# A nanobody against an ArnR1-like winged helix protein

The target is an ArnR1-like winged helix-turn-helix domain-containing protein from the TACK group.

Target sequence: MKYRSRTDITAQILEAANGGVTKTKIMYKAFLSYAQLKEYLTVLVENKLLEYIEGEQIYKTTDKGNRFLKIYNQIGEYVAPDLEK

Starting nanobody, numbered sequentially: DVQLVESGGGLVNPGGSLRLSCAASGRTDDTLLYGWFRQAPGKEREFVVAIFVFGGTVDAVSLEGRFTISRDNAKNTVYLQINSLRPEDTAVYYCASIEVPSGRPVSSPLAFNYWGQGTLVTVSS

Structure prediction before any mutation:
């Protein structure tokens, strides 16, 4: 398996957490160690791409996180001819 | 509102290196991504490299990795390191950001909606 970039891992986490999901399920879906998971969840919550819903103990991808996913999947199209302004 | 101010442009010899800075100020809570673009005389503005606020980067494939973006979160400043400069790198370099206010639908088009004034890099020939 090729090395995944930080951006690739972030995308996998945010895809997994759309609709709300436990951290254990994120760990399995994004193929992370517990140490990696803890670090990524902290950074993504701090940057408001992911939110933690304490009462349900789930993580849920935010609107900002889903806008990242759209950019991530189509970056060339957003930064090429339609982004001249 | 976000304000972006570039600096560090100037005249350099071929093979040289240069570091551009982009200071971001104002309301940056909604920033998702900072990017660098360039526009050579008579050419279309082109994407160079971008950095997400979480640290991930995206670069233009055609630039052969000579352009490295970094960010100092404490200073809210984005840097562009340009190595092995060539005359074709002569351009005005623009810093830009994608701001994603809450409540905006995910299906809406996203674009770099804030731009700096640009800083000129000239590589002598």
């Amino acid at each position: 398996m090729k090395y995944r970039s930080r951006t690739d891992i972030t995308a996998q986490i945010l895809e997994a957490a759309n609709g709300g999901v436990t951290k254990t399920k994120i760990m399995y879906k994004a193929f992370l160690s517990y140490a990696q998971l803890k670090e990524y969840l902290t950074v993504l919550v701090e940057n408001k791409l992911l939110e933690y819903i304490e009462g349900e103990q789930i993580y849920k991808t935010t609107d900002k996180g889903n806008r990242f996913l759209k950019i991530y999947n189509q970056i060339g199209e957003y930064v090429a001819p339609d982004l001249e302004k | 509102d976000v304000q972006l101010v570039e600096s560090g442009g100037g005249l350099v010899n071929p093979g040289g290196s240069l570091r551009l800075s982009c200071a971001a100020s104002g309301r940056t809570d909604d920033t998702l991504l900072y990017g660098w673009f360039r526009q050579a005389p008579g050419k279309e503005r082109e994407f160079v490299v971008a950095i997400f606020v979480f640290g991930g980067t995206v670069d233009a494939v055609s630039l052969e990795g000579r352009f490295t973006i970094s960010r100092d979160n404490a200073k809210n400043t984005v840097y562009l390191q340009i190595n092995s400069l060539r005359p074709e790198d002569t351009a005005v370099y623009y810093c830009a950001s994608i701001e994603v206010p809450s409540g905006r639908p995910v299906s809406s088009p996203l674009a770099f909606n804030y731009w700096g004034q640009g800083t000129l890099v000239t590589v002598s020939s």

Every structure and outcome here comes from computational prediction, and none from laboratory measurement.

## 1. What does D59V do in CDR2?

Prediction: The variant ranks higher than the starting design, which has no reliable binding pose. Valine replaces a negative charge but makes no consistent contact with the target, so contacts do not explain the gain. D59V enters the baseline, the best design so far.

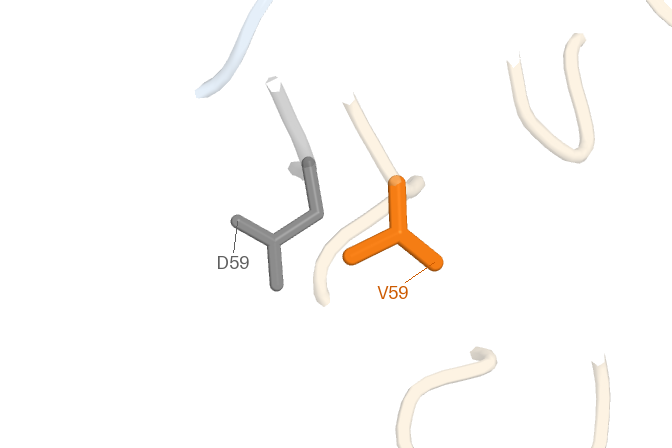
D59V, with no target residue near enough to draw; close-ups show old side chains in gray, new ones in orange and target residues in blue. Each close-up shows one of several predicted models, with close polar atoms joined by dashes; the description keeps to bonds found in a majority of the models.

## 2. What about T31V in CDR1 with F112W in CDR3?

Prediction: The pair comes out far ahead. Position 31 goes from a backbone hydrogen bond with target K64 to a glancing contact, while position 112 loses its faint touch on target L83. The nanobody shifts, bringing its L32 against target I71 and its P101 against target R67 and K70. This seating may explain the gain, though neither substitution can be credited alone. Both are kept.

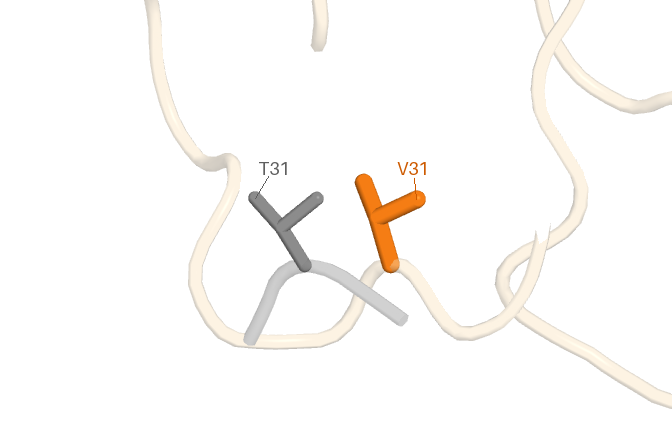
T31V, with no target residue close enough to show.

## 3. How do G55E and V59A fare together in CDR2?

Prediction: They rank far lower. E55 only brushes target R6, as glycine did, plus V43. In the baseline, V59 now forms a backbone hydrogen bond with target V79, which A59 trades for faint contacts. The pose moves, and binder D29 loses its salt bridge to target K48. Either substitution could be responsible.

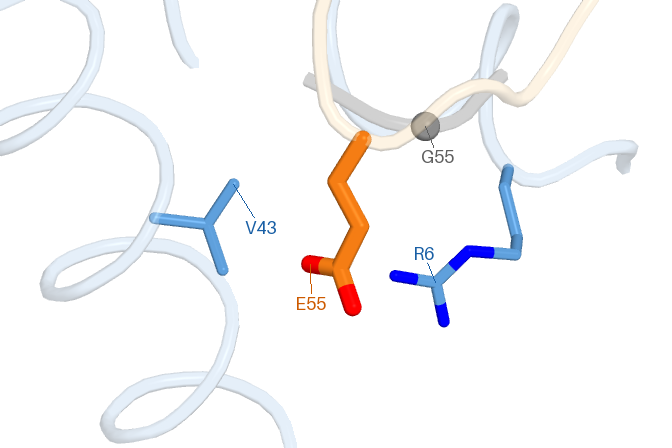
G55E with target R6 and V43.

## 4. What happens with G55Y alone?

Prediction: This variant falls far behind. Tyrosine packs against target R6, Y40 and V43, but the nanobody shifts, and its V53 and F54 lose their packing on target N47 and R6, respectively. Both variants at 55 fit the idea that the loop needs glycine's small size or backbone freedom.

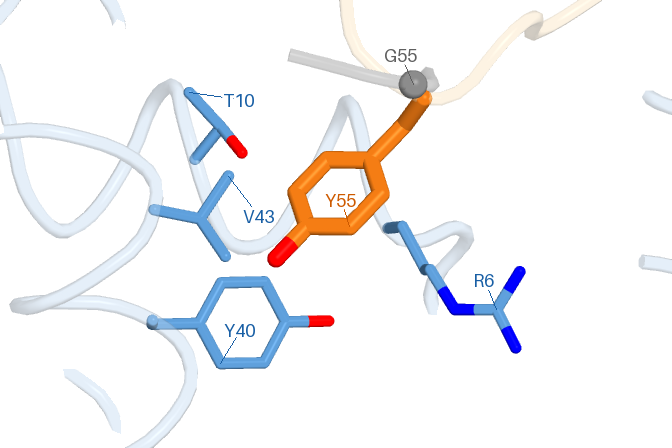
G55Y among target R6, T10, Y40 and V43.

## 5. And G56Y, one position along?

Prediction: It ranks far below the baseline. Glycine grazes target R6 and T7, whereas tyrosine rests on R6 and Y40. Meanwhile binder L32 comes off target F68, V53 leaves target N47, and the D29 salt bridge breaks. The added bulk seems to cost more than it supplies.

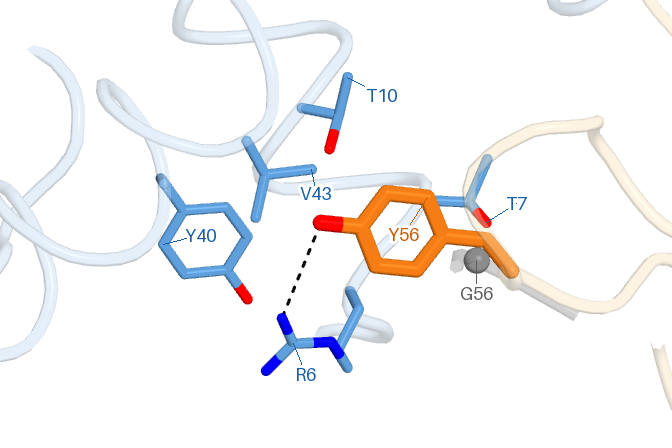
G56Y near target R6, T7, T10, Y40 and V43.

## 6. What does P101A do in CDR3?

Prediction: The design comes out far behind. Proline lies against R67, K70 and I71 on a target helix, and alanine retains only the last two. Binder F54 also loses target L44. Proline's ring probably provides both a fitted surface and a stiffer loop.

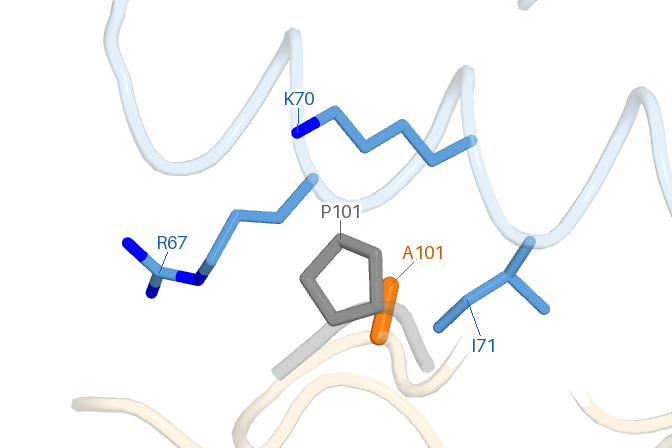
P101A beside target R67, K70 and I71.

## 7. How does F52I fare in CDR2?

Prediction: It ranks much lower. Phenylalanine spans target T7, F68, I71 and I75, while isoleucine reaches only F68 and I75. The pose changes, and neighboring binder F54 loses target R6 and T7. This largely hydrophobic patch appears to need a broader side chain.

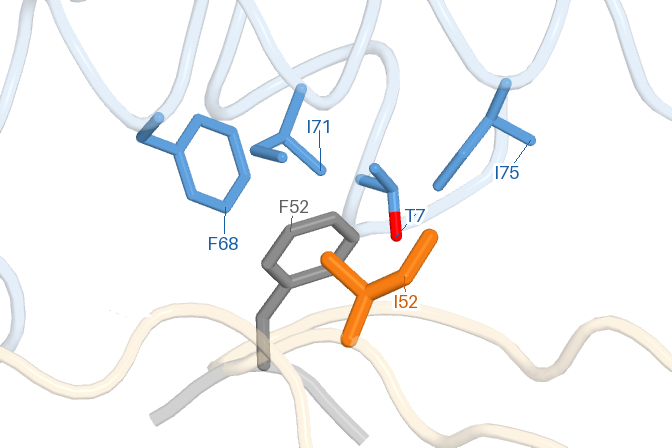
F52I facing target T7, F68, I71 and I75.

## 8. What about F52Y?

Prediction: Tyrosine comes out behind, though less severely than isoleucine. It keeps target T7, F68 and I71 but loses I75, and new packing between binder V58 and target V79 does not compensate. The added hydroxyl may sit poorly in these nonpolar surroundings.

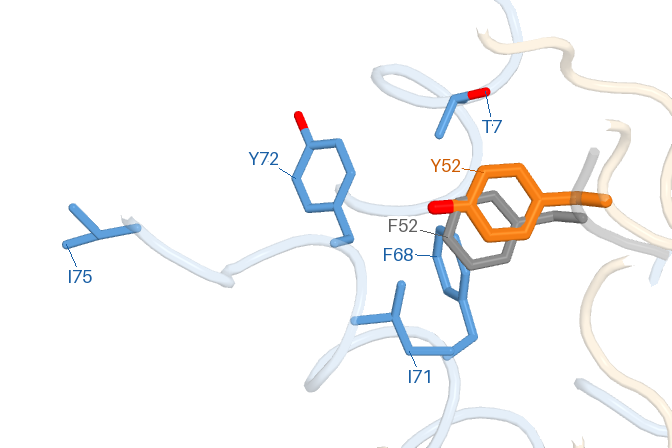
F52Y with target T7, F68, I71, Y72 and I75.

## 9. What follows from D30R in CDR1?

Prediction: The ranking is essentially unchanged, and the baseline stays. Aspartate's salt bridge with target R67 gives way to glancing contacts with K64 and R67. The bridge from binder D29 to target K48 also goes, while binder I98 gains packing on target I71. These exposed charge pairs may contribute little, or the new packing may offset their loss.

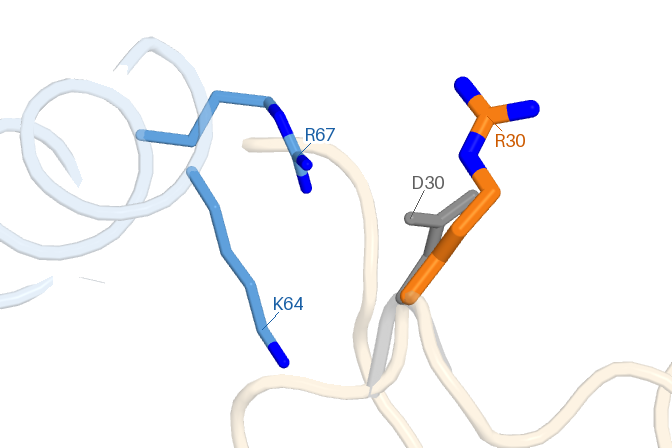
D30R next to target K64 and R67.

## 10. How does F52Q in CDR2 combine with P105F in CDR3?

Prediction: The variant ranks far lower, with no reliable pose. Polar glutamine plausibly suits the hydrophobic patch under binder F52 poorly. However, P105 only skims target Q74 and I75, and replacing it could still reshape CDR3, so the cause is unresolved.

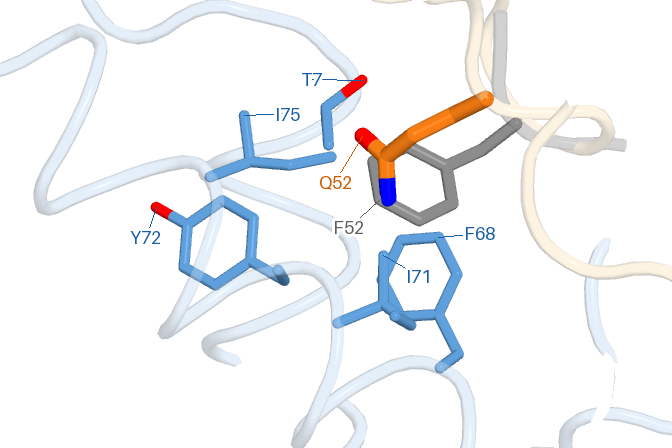
F52Q and target T7, F68, I71, Y72 and I75.

## 11. What about F52W in CDR2 with R104F in CDR3?

Prediction: The pair finishes about level with the baseline and is not kept. Tryptophan covers the same four target residues as phenylalanine, and position 104 still just grazes target Q74. Binder L32 loses target I71, and G103 loses its backbone hydrogen bond to Q74. A larger aromatic seems tolerable at 52, though the two substitutions could mask each other.

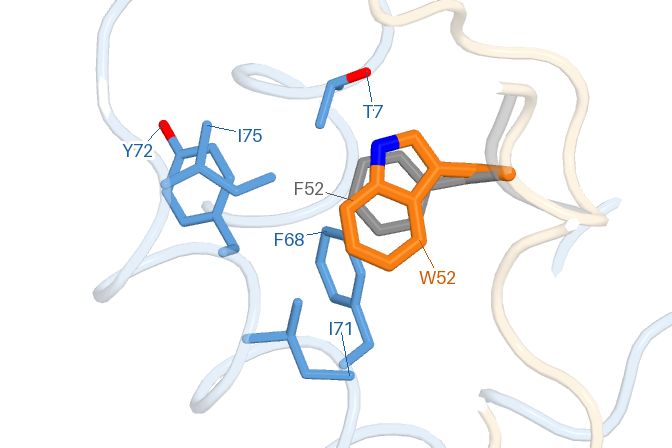
F52W alongside target T7, F68, I71, Y72 and I75.

## 12. What does L32I do in CDR1?

Prediction: It comes out ahead and joins the baseline. Both isomers pack against target K64, R67, F68 and I71, while I71 exchanges binder P101 for I98 as a partner. Branching nearer the backbone may improve the fit, but the contacts alone do not settle why.

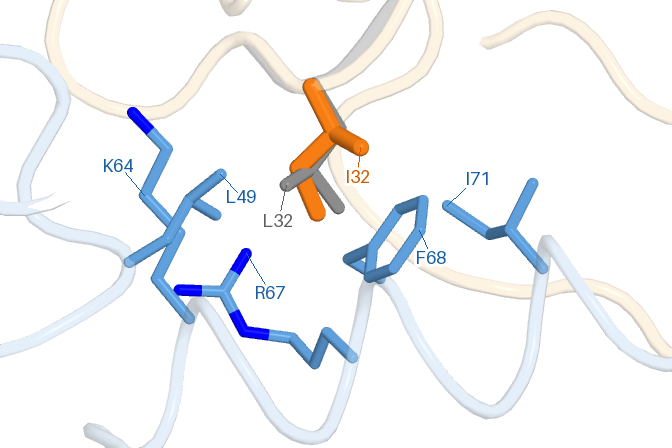
L32I with target L49, K64, R67, F68 and I71.

## 13. How does P101I fare in CDR3?

Prediction: The variant drops far behind. The baseline's proline rests on target R67 and K70, whereas isoleucine leaves no dependable pose. With both a smaller and a larger hydrophobic residue ranking lower, proline's ring and backbone constraint look like the relevant features.

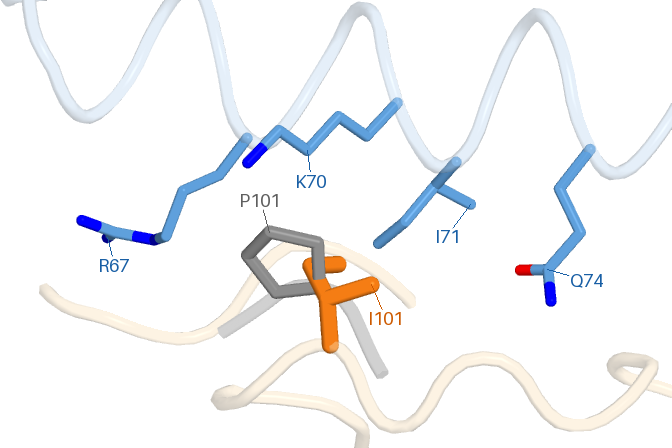
P101I near target R67, K70, I71 and Q74.

## 14. What happens with L33F in CDR1?

Prediction: It ranks far lower. Leucine hardly reaches target I71, while phenylalanine packs on I71 and I75. Despite further new contacts elsewhere, binder D29, V31 and V53 lose their links to target K48, K64 and N47, respectively. The ring may crowd the neighboring loops.

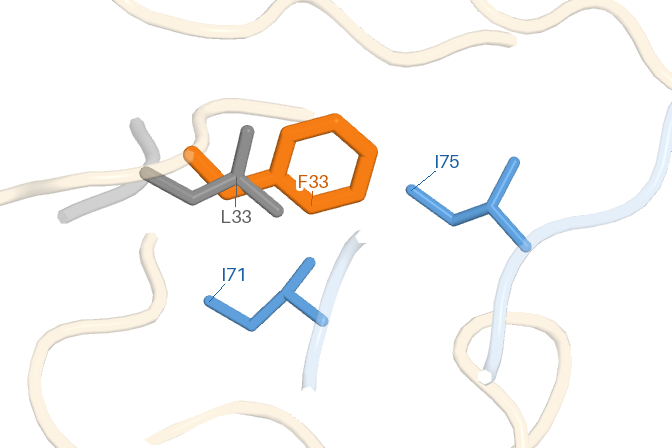
L33F against target I71 and I75.

## 15. What about I32V in CDR1?

Prediction: Valine roughly ties with isoleucine, which stays. It keeps target K64, F68 and I71 but no longer packs on R67. New hydrogen bonds, from binder D30's backbone to target R67 and from binder R71 to target N47, may compensate. The tie fits a preference for hydrophobic side chains branched near the backbone.

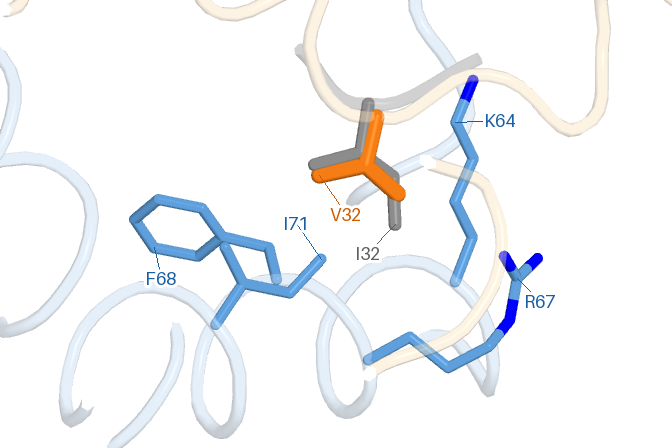
I32V beside target K64, R67, F68 and I71.

## 16. How do I32T in CDR1 and G56N in CDR2 fare?

Prediction: Together they come out far behind, with no trustworthy pose. Threonine puts a hydroxyl where isoleucine meets target F68 and I71. Asparagine replaces a glycine that skims target R6, T7 and D82. Either could disrupt the fit, and this variant cannot separate them.

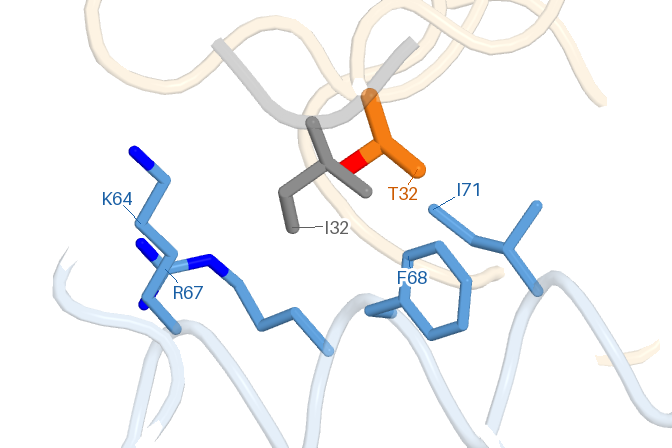
I32T with target K64, R67, F68 and I71.

## What does this target want from a binder?

The best design, from variant 12, carries T31V, L32I, D59V and F112W. It ranks far higher than the start, and its predicted interface is moderately confident.

Final sequence: DVQLVESGGGLVNPGGSLRLSCAASGRTDDVILYGWFRQAPGKEREFVVAIFVFGGTVVAVSLEGRFTISRDNAKNTVYLQINSLRPEDTAVYYCASIEVPSGRPVSSPLAWNYWGQGTLVTVSS

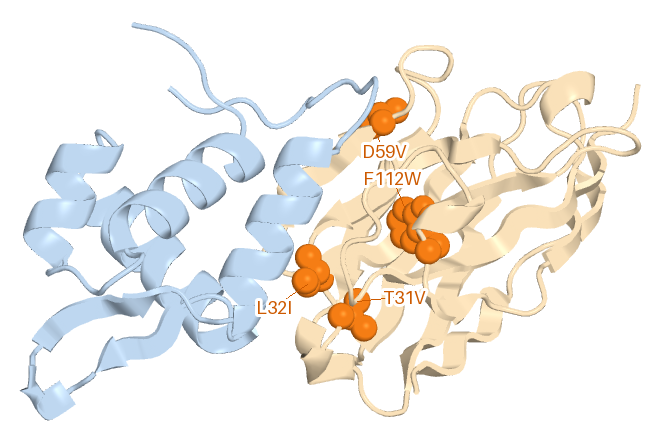
The final complex, with the target pale blue, the binder pale orange and side chains that differ from the start as orange spheres.

The predictions favor hydrophobic coverage of the target helix bearing F68 and I71. Binder position 32 does best with isoleucine or valine, position 52 with phenylalanine or possibly tryptophan, and position 101 with proline. Binder F54, never substituted, spans target R6, T7, T10, L44, L49 and F68.

Alongside this core, binder V58, V59, V61 and E64 lie against target residues between I75 and P81. Valine is favored over aspartate at 59, where the backbone hydrogen bonds to target V79. Salt bridges from CDR1 appear less important.

The predictions argue for keeping glycine at binder positions 55 and 56, avoiding extra bulk at 33, and avoiding smaller or more polar residues at 52. They favor preserving how the loops sit together over adding contacts at any single position.